The starting design is a 74-residue minibinder of three helices, set against its target, the Activator of Hsp90 ATPase homologue 1/2-like C-terminal domain-containing protein. Every structure here is a computed model, and every binding effect is predicted from those models rather than measured.

Target sequence: MQFSQTPHEPTVLIERTFDFPRDVVFDAWTNPDLLARWFAPRGCTLRFARIDVRPGGGFHSCIHNPQFGDCWTIGVYREVVRPERLAFTLRIADANGNPVSSESQGHDRDWPEETLVSITFTERSGRTLVRLEQNVSEALARRTGAHPSWLQMLDALGEELARGAKH

Starting design: MLEELRERFYEALKRIAREAGSEDYQRAFQLFFFAAAILDHELEEKAPTESDEGLEEILEEHIEDARERVRERQ

Structure prediction before any mutation:
């Protein structure tokens, strides 16, 4: 029997279908102006100090919660394969873009210092299935709010896409 | 109104953070950063069919969950 880390604990997996072509959905994930419109939980706003959407490109972003202040993150795009695959890392950071431990910033002590978000976009009959994975315990993501935050942001993406179609 | 329940939740979280002490105040806020999304998700699912009393019970459950999280870090 091979020794491995908690291999049996499920990790985050979210699937959502959008009534838009794959290239439209993919571009909403990779265009910083579009990201800023939907990529924050309800009641929060997103801004970028920097973002370079290409393999090896980095980003430094802030989600502002008017009740609880700022949550800074940094990351690196690992895959940007238009229109079918996107992957990037996420780390908690300070306002200067330096990585910090999750615990030192008041996040749950079990939250990993770095996660990988991997997204595939599959087109079927003019609709797009988004399959989002994050290599963190699903149970932890649910109790910390990260999982329902993903759901809120995916709802906002659907709304943003619908607004774009009307214009 | 769901907005009122959300406001009451934030006030409860602020109170919990203050009771945890000044040194944990910022950490408690960060621990709860996404907690509102958990409440919103459940309230939106339940509000069409749930009584006001049932919605109050949901709110209190989420407040107690937040208290337990702060206690686990102490």
């Amino acid at each position: 029997m091979q020794f491995s880390q908690t291999p049996h604990e499920p990790t985050v997996l979210i699937e959502r279908t959008f009534d838009f072509p794959r290239d439209v959905v993919f571009d909403a994930w990779t265009n910083p102006d579009l990201l800023a419109r939907w990529f924050a939980p309800r009641g929060c706003t997103l801004r970028f100090a920097r973002i370079d959407v290409r393999p090896g490109g980095g980003f430094h972003s802030c989600i502002h919660n008017p009740q609880f202040g700022d949550c800074w993150t940094i990351g690196v795009y690992r895959e940007v394969v238009r229109p079918e695959r996107l992957a990037f890392t996420l780390r908690i950071a300070d306002a200067n873009g330096n990585p910090v431990s999750s615990e030192s910033q008041g996040h749950d002590r079990d939250w990993p210092e770095e996660t990988l978000v991997s997204i595939t976009f599959t087109e079927r009959s003019g609709r797009t299935l988004v399959r989002l994975e994050q290599n963190v315990s699903e149970a932890l993501a649910r109790r910390t709010g990260a999982h329902p935050s993903w759901l809120q942001m995916l709802d906002a993406l659907g709304e943003e896409l619908a607004r774009g179609a009307k214009h | 109104m769901l907005e009122e329940l959300r406001e009451r939740f934030y006030e409860a979280l602020k109170r919990i953070a203050r009771e945890a002490g000044s040194e944990d105040y910022q950490r408690a806020f960060q621990l709860f950063f996404f907690a509102a999304a958990i409440l919103d998700h459940e309230l939106e699912e339940k509000a069409p069919t749930e009584s006001d009393e049932g919605l109050e019970e949901i709110l209190e459950e989420h407040i107690e969950d937040a208290r337990e999280r702060v206690r686990e870090r102490q």

Helix 2 makes most of the contacts. Its Phe29 and Phe33 meet the target's strand residues Ile63, Phe68 and Cys71, its Arg27 and Gln30 lie against target Gly106, and its Phe34, Ala37 and Ile38 cover the target's Thr144 to Ser149 stretch. Binder Asp40 and Glu44 form salt bridges with target Arg42. Helix 1 helps enclose target Phe68, while helix 3 offers hydrogen bonds to the target's backbone.

Each trial makes one substitution in the binder and is compared with the parent sequence, meaning the best design so far.

## Trial 1: Y25L

Problem: Binder Tyr25, in helix 2, has no consistent contact with the target. Does predicted binding get worse or better with Y25L?

Solution: Better, most likely, and Y25L is carried forward. Leucine makes no consistent contact either, and binder Arg69 loses its hydrogen bond to target Arg143, so the contacts leave the gain unexplained.

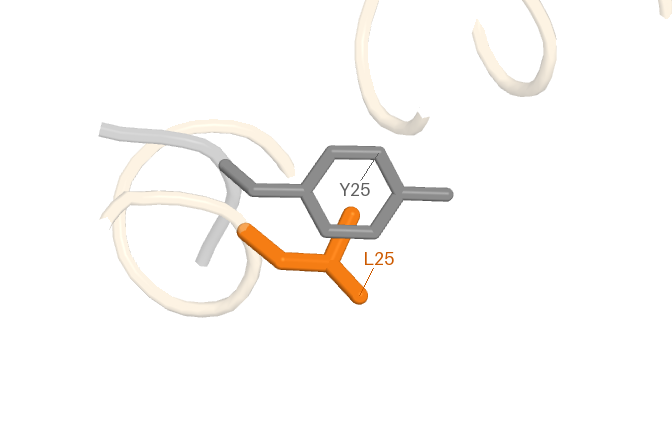
Y25L, with the old side chain gray and the new one orange; target residues, blue in other close-ups, are too distant to appear. Only one of the repeated predictions is pictured each time, with dashes for its possible hydrogen bonds; some don't hold up in repeat predictions, and the text doesn't count them.

## Trial 2: F29W

Problem: Binder Phe29, in helix 2, rests against target Phe68. What impact does F29W have on binding strength?

Solution: Predicted strength is about the same, so the parent sequence stays. Tryptophan also reaches target Asn65, but binder Gln30 loses a hydrogen bond to the backbone of target Asp70. The two changes may cancel.

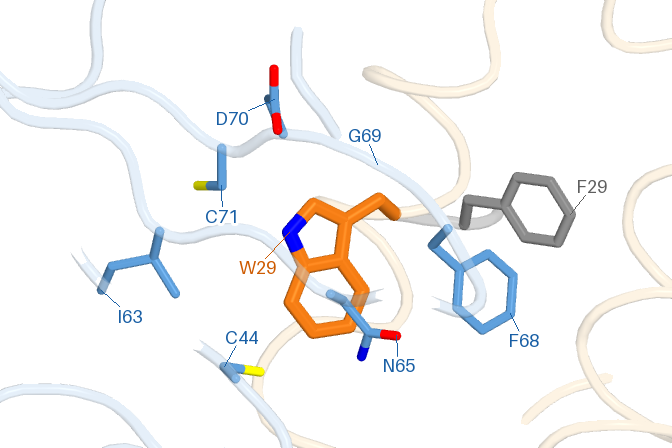
F29W among target Ile63, Asn65, Phe68 and Asp70.

## Trial 3: R27T

Problem: Binder Arg27, in helix 2, lies against target Gly106. Can the R27T variant out-bind the parent sequence?

Solution: No, it is predicted to fall short and is dropped. Threonine only grazes target Gln105 and Gly106, and binder Arg6 and Gln30 lose hydrogen bonds to the target's backbone. A short, branched side chain probably lacks the reach and suits the helix less well.

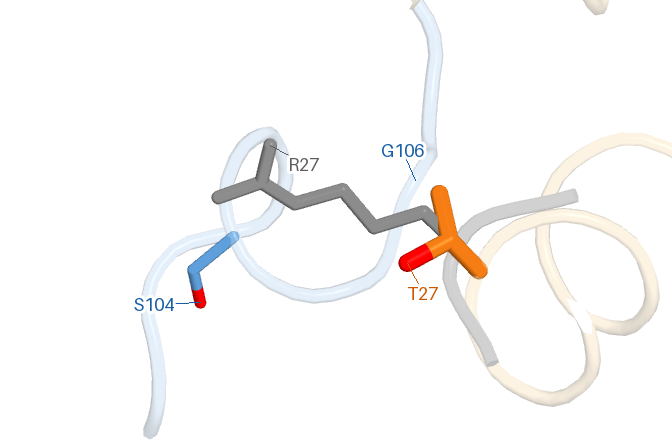
R27T beside target Ser104 and Gly106.

## Trial 4: L13P

Problem: Binder Leu13, in helix 1, touches target Phe68. What is the expected binding outcome of L13P?

Solution: Probably greatly diminished binding, so leucine stays. The variant cannot be placed reliably on the target. Proline lacks the amide hydrogen that a helix needs, and it likely distorts helix 1.

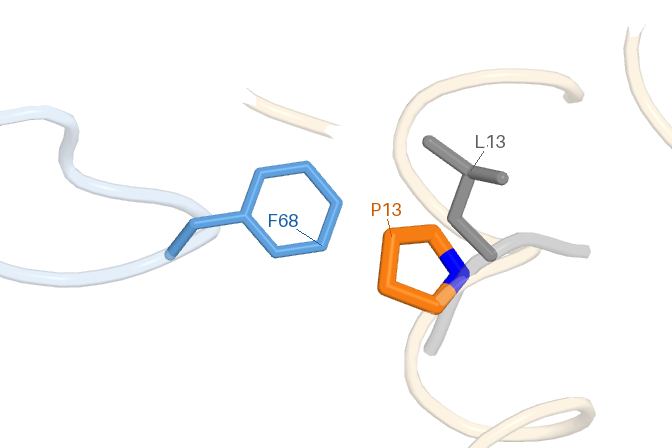
L13P laid onto the earlier design's pose, beside target Phe68.

## Trial 5: A28Y

Problem: Binder Ala28, in helix 2, makes no lasting target contact. Would swapping the parent sequence for the A28Y variant improve our binder?

Solution: Yes, a large predicted improvement, and A28Y is kept. Tyrosine itself only brushes target Gln105 and Gly106, but its neighbours engage. Binder Leu25 meets target Phe68, while binder Gln26 and Arg27 hydrogen-bond to the backbone of target Asp70 and Gly106, respectively. Binder Gln30 gives up its bond to target Asp70, and binder Phe33 leaves target Cys71. The bulky ring may act indirectly, by reseating helix 2.

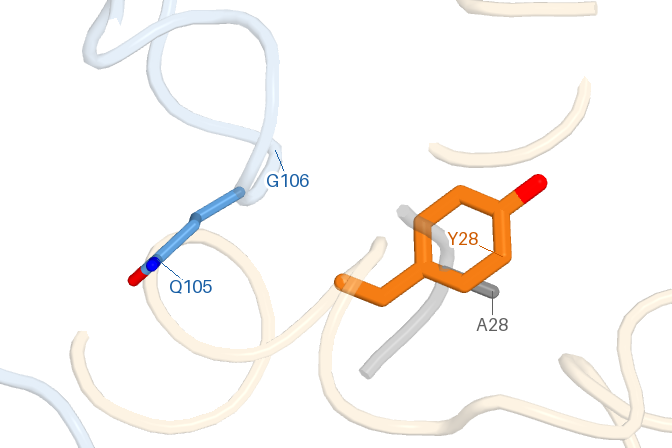
A28Y near target Gln105 and Gly106.

## Trial 6: I38L

Problem: Binder Ile38, in helix 2, sits on target Gly145. Can you tell whether I38L makes predicted binding worse or better?

Solution: Better, most likely, and I38L joins the parent sequence. Leucine covers target Thr144 as well as Gly145. Further along, binder Gln26 settles against target Asp70, and target Gly106 gains contact with binder Gln30 and a backbone hydrogen bond with binder Leu31. Moving the side chain's branch outward may let the helix fit more closely.

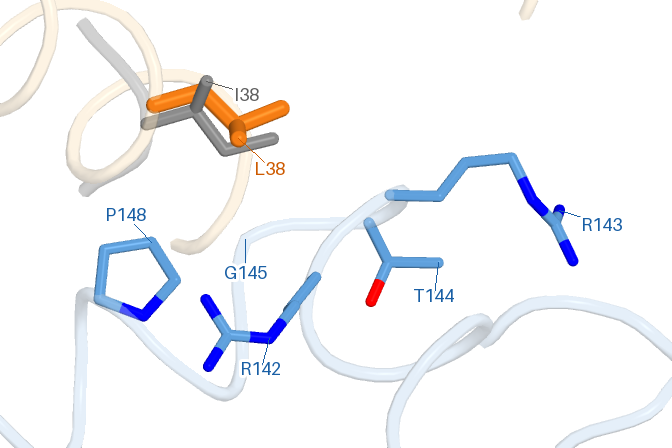
I38L facing target Thr144, Gly145 and Pro148.

## Trial 7: L38H

Problem: Binder Leu38 now spans target Thr144 and Gly145. Can you identify the impact of L38H on binding strength?

Solution: Predicted strength decreases, and leucine is retained. Histidine touches only target Gly145, the recently gained contacts with target Gly106 disappear, and binder Phe34 leaves target Thr144. Since isoleucine also trails leucine, both shape and nonpolar character seem to matter here.

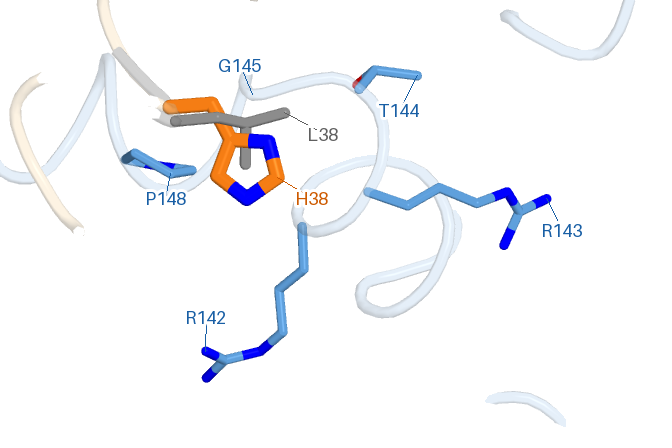
L38H facing target Thr144, Gly145 and Pro148.

## Trial 8: R73L

Problem: Binder Arg73, in helix 3, skims target Gly106 and His107. Can the R73L variant bind more tightly than the parent sequence?

Solution: No, the prediction is a tie, and arginine stays. Leucine contacts target Glu103 and Gly106, and binder Arg27 gains a hydrogen bond to the backbone of that glutamate. Binder Gln30 trades target Gly106 for Cys71. So near the chain's end, this position may be too mobile to matter much.

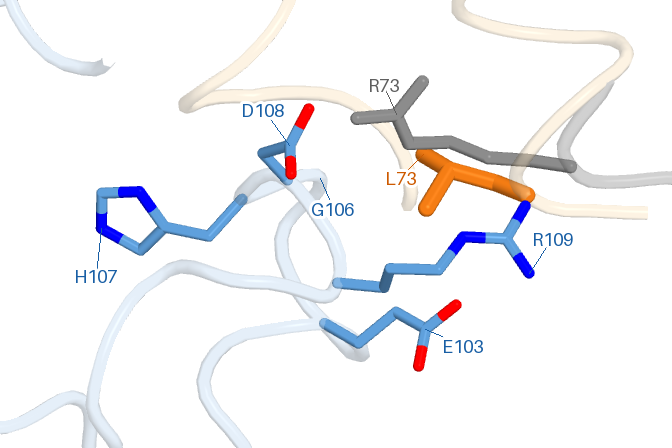
R73L near target Glu103, Gly106 and His107.

## Trial 9: F34W

Problem: Binder Phe34, in helix 2, nestles among target His107, Thr144, Gly145, Ala146 and Ser149. What binding outcome should we expect from F34W?

Solution: Probably unchanged binding, so phenylalanine remains. Tryptophan reaches target Trp111 but leaves Ser149, and binder Gln30 and Leu31 lose interactions with target Gly106. The larger ring appears to exchange one set of contacts for another.

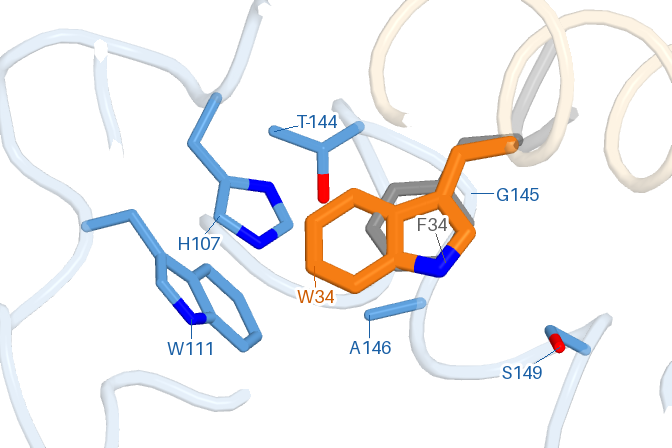
F34W among target His107, Trp111, Thr144 and Ser149.

## Trial 10: Q26F

Problem: Binder Gln26, in helix 2, lies against target Asp70 and hydrogen-bonds to its backbone. Would adopting Q26F improve our binder?

Solution: No, it is a predicted setback and is set aside. Phenylalanine contacts target Gln105 instead, and binder Gln30 and Leu31 again lose interactions with target Gly106. The ring cannot replace the amide's hydrogen bond, which probably helps anchor this end of the helix.

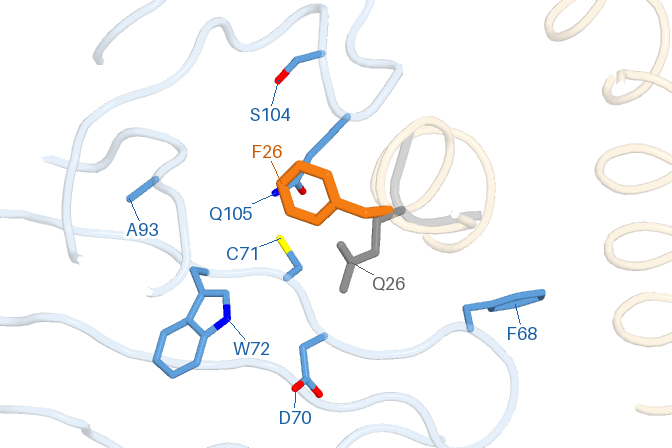
Q26F near target Phe68, Asp70 and Gln105.

## Trial 11: L25A

Problem: Binder Leu25, in helix 2, now touches target Phe68. Is predicted binding worse or better with L25A?

Solution: Most likely neither, and the parent sequence stands. Alanine still meets target Phe68. Binder Lys14 loses its hydrogen bond to target Gln67, while the backbone of binder Glu72 gains one to target Arg109. Given the earlier result with tyrosine, bulk seems unnecessary here.

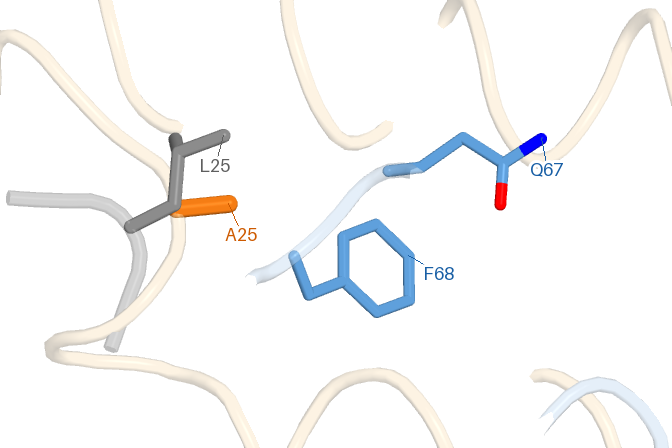
L25A beside target Gln67 and Phe68.

## Trial 12: R6E

Problem: Binder Arg6, in helix 1, lies against target Arg42, bringing two positive charges together. How does R6E affect binding strength?

Solution: Computed strength is essentially unaffected, so arginine stays. Glutamate does form a salt bridge with target Arg42. That residue already has acidic partners on the binder, however, and another may barely repay the cost of shedding water.

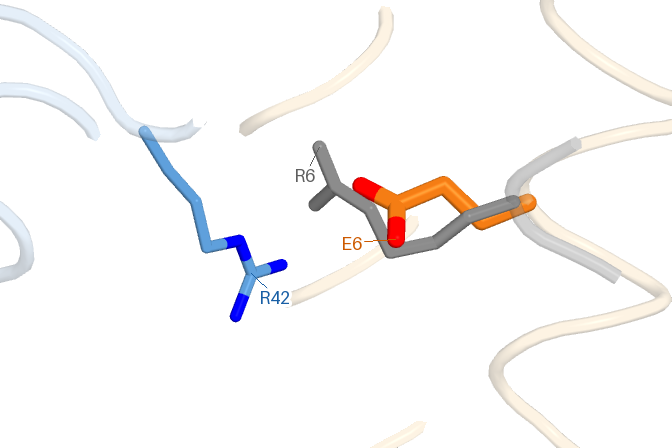
R6E beside target Arg42.

## Trial 13: F33I

Problem: Binder Phe33, in helix 2, now contacts target Pro41 and Cys44. Can the F33I variant out-bind the parent sequence?

Solution: Yes, it is predicted to, and F33I is carried forward. Isoleucine keeps both contacts and adds target Asn65 and Phe68. Binder Gln26 also reaches target Gly69, and binder Gln30 reaches target Cys71. A more compact hydrophobic side chain may let helix 2 settle against the target's strands.

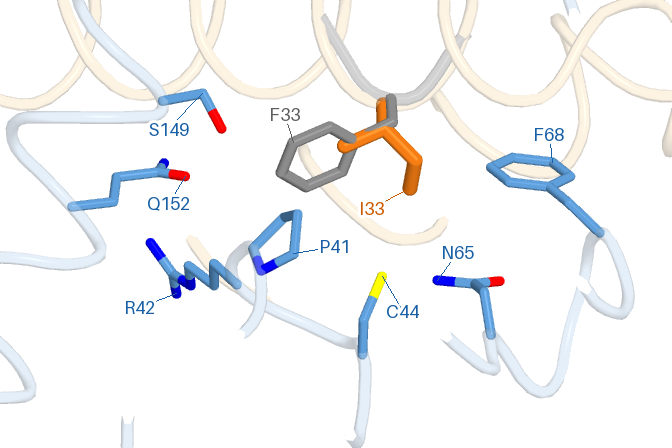
F33I among target Pro41, Cys44, Asn65 and Phe68.

## Trial 14: E3L

Problem: Binder Glu3, in helix 1, forms a salt bridge with target Arg42. What is the expected outcome of E3L?

Solution: Probably unchanged binding, and glutamate is retained. Leucine finds no regular partner on the target, and binder Asp40 loses some contact with target Arg42. As in trial 12, a salt bridge from helix 1 appears to be worth little.

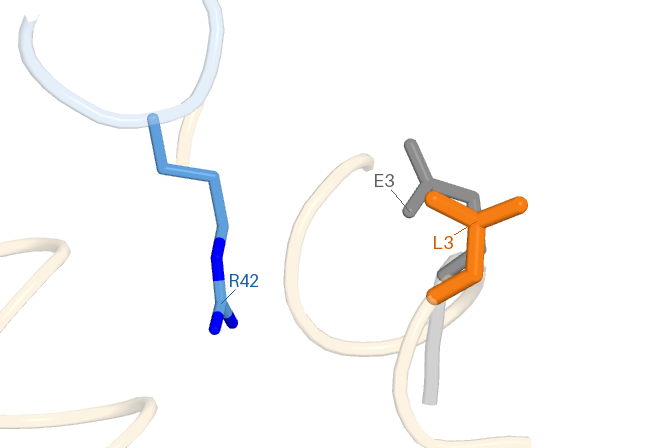
E3L near target Arg42.

## Trial 15: F29G

Problem: Binder Phe29, in helix 2, is now surrounded by target Ile63, Asn65 and Phe68 through Cys71, and shares a backbone hydrogen bond with target Gln105. Would switching to the F29G variant improve on the parent sequence?

Solution: No, the models indicate a setback, so phenylalanine stays. Glycine makes only glancing contact with target Cys71 and Gln105, and neighbouring hydrogen bonds to target Asp70 and Gly106 are lost. Removing the ring probably leaves a cavity and loosens the helix, whereas tryptophan, tolerated earlier, preserves aromatic bulk.

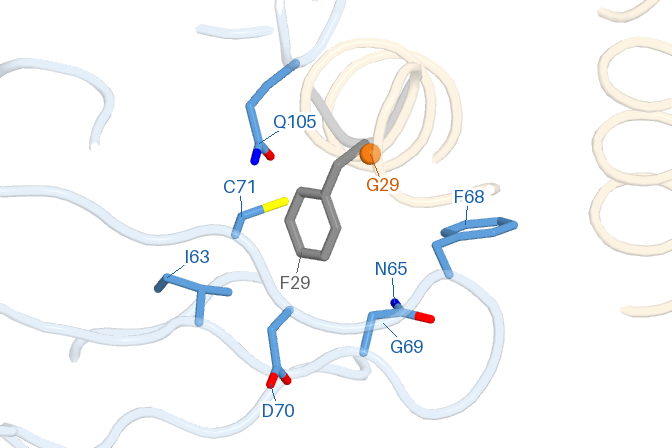
F29G among target Ile63, Phe68, Cys71 and Gln105.

## Trial 16: R27K

Problem: Binder Arg27, in helix 2, now shares a backbone hydrogen bond with target Gly106. Does R27K make modelled binding worse or better?

Solution: Most likely neither, and the parent sequence is unchanged. Lysine keeps the same bond, which uses no side-chain atoms. Because threonine fares worse in an earlier parent sequence, the position may still prefer a long, helix-friendly residue, perhaps a positive one.

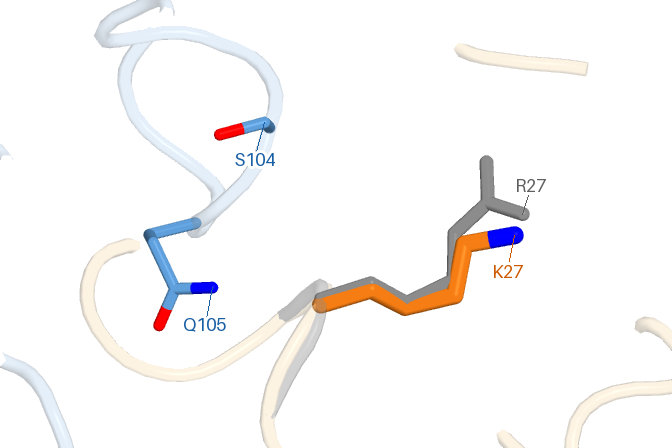
R27K beside target Ser104 and Gln105.

## Trial 17: Q30Y

Problem: Binder Gln30, in helix 2, contacts target Cys71 and Gln105 through His107, with a backbone hydrogen bond to target Gln105. What does Q30Y do to binding strength?

Solution: Predicted strength holds about level, so glutamine remains. Tyrosine preserves the backbone bond and trades target Gly106 for Ile92, while binder Asp40 loses some contact with target Arg42. The site seems to have room for a ring without rewarding it.

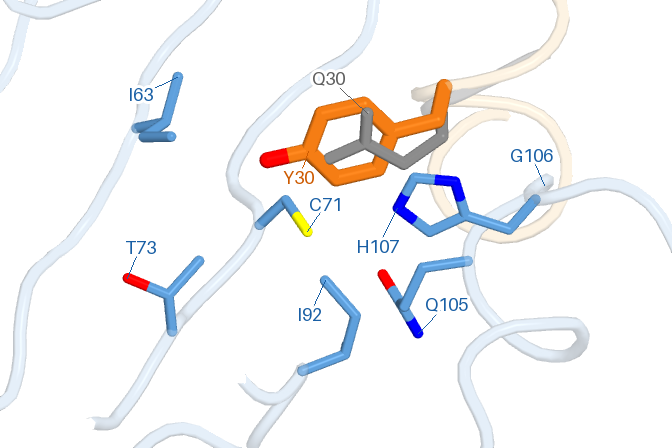
Q30Y among target Cys71, Ile92, Gln105 and His107.

## The resulting design

The best design of the series is Y25L/A28Y/F33I/I38L. It is predicted to bind far better than the start, and its interface is modelled with confidence.

Final sequence: MLEELRERFYEALKRIAREAGSEDLQRYFQLFIFAAALLDHELEEKAPTESDEGLEEILEEHIEDARERVRERQ

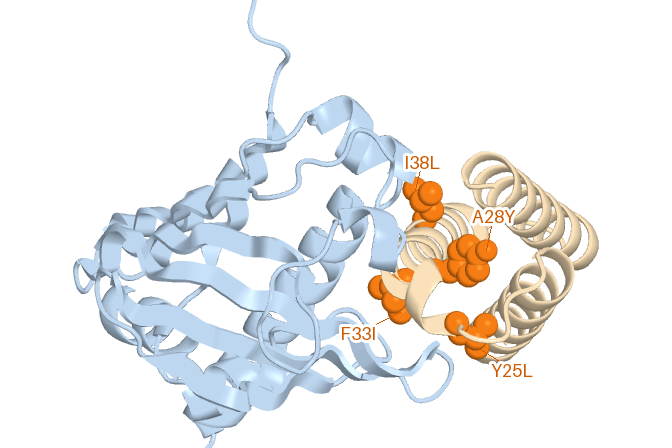
The whole final complex, with the target pale blue, the binder pale orange and the side chains that differ from the start as orange spheres.

## What this target wants from a binder

The predictions favor a binder whose helix 2 lies close along the target, with hydrophobic side chains matched to each site. They support an aromatic ring at binder position 29, against the strands around target Phe68, and accept either phenylalanine or tryptophan at binder position 34. Isoleucine is preferred to phenylalanine at binder position 33, and leucine to isoleucine or histidine at 38. Tyrosine at binder position 28 brings a large predicted gain, apparently through its neighbours, while a modest aliphatic residue suffices at 25.

The favored polar contacts are largely with the target's backbone, at Asp70, Gln105 and Gly106. They come from binder Gln26 and from the binder's own backbone at positions 27 and 29 to 31. Binder Asp40 and Glu44 pair with target Arg42, although neither is tested by substitution, and further salt bridges from helix 1 make little predicted difference.

In the binder, the predictions argue against proline at position 13, phenylalanine at 26, threonine at 27 and glycine at 29. They also give little reason to enlarge the side chains at 29, 30 or 34, where new contacts come at the expense of existing ones.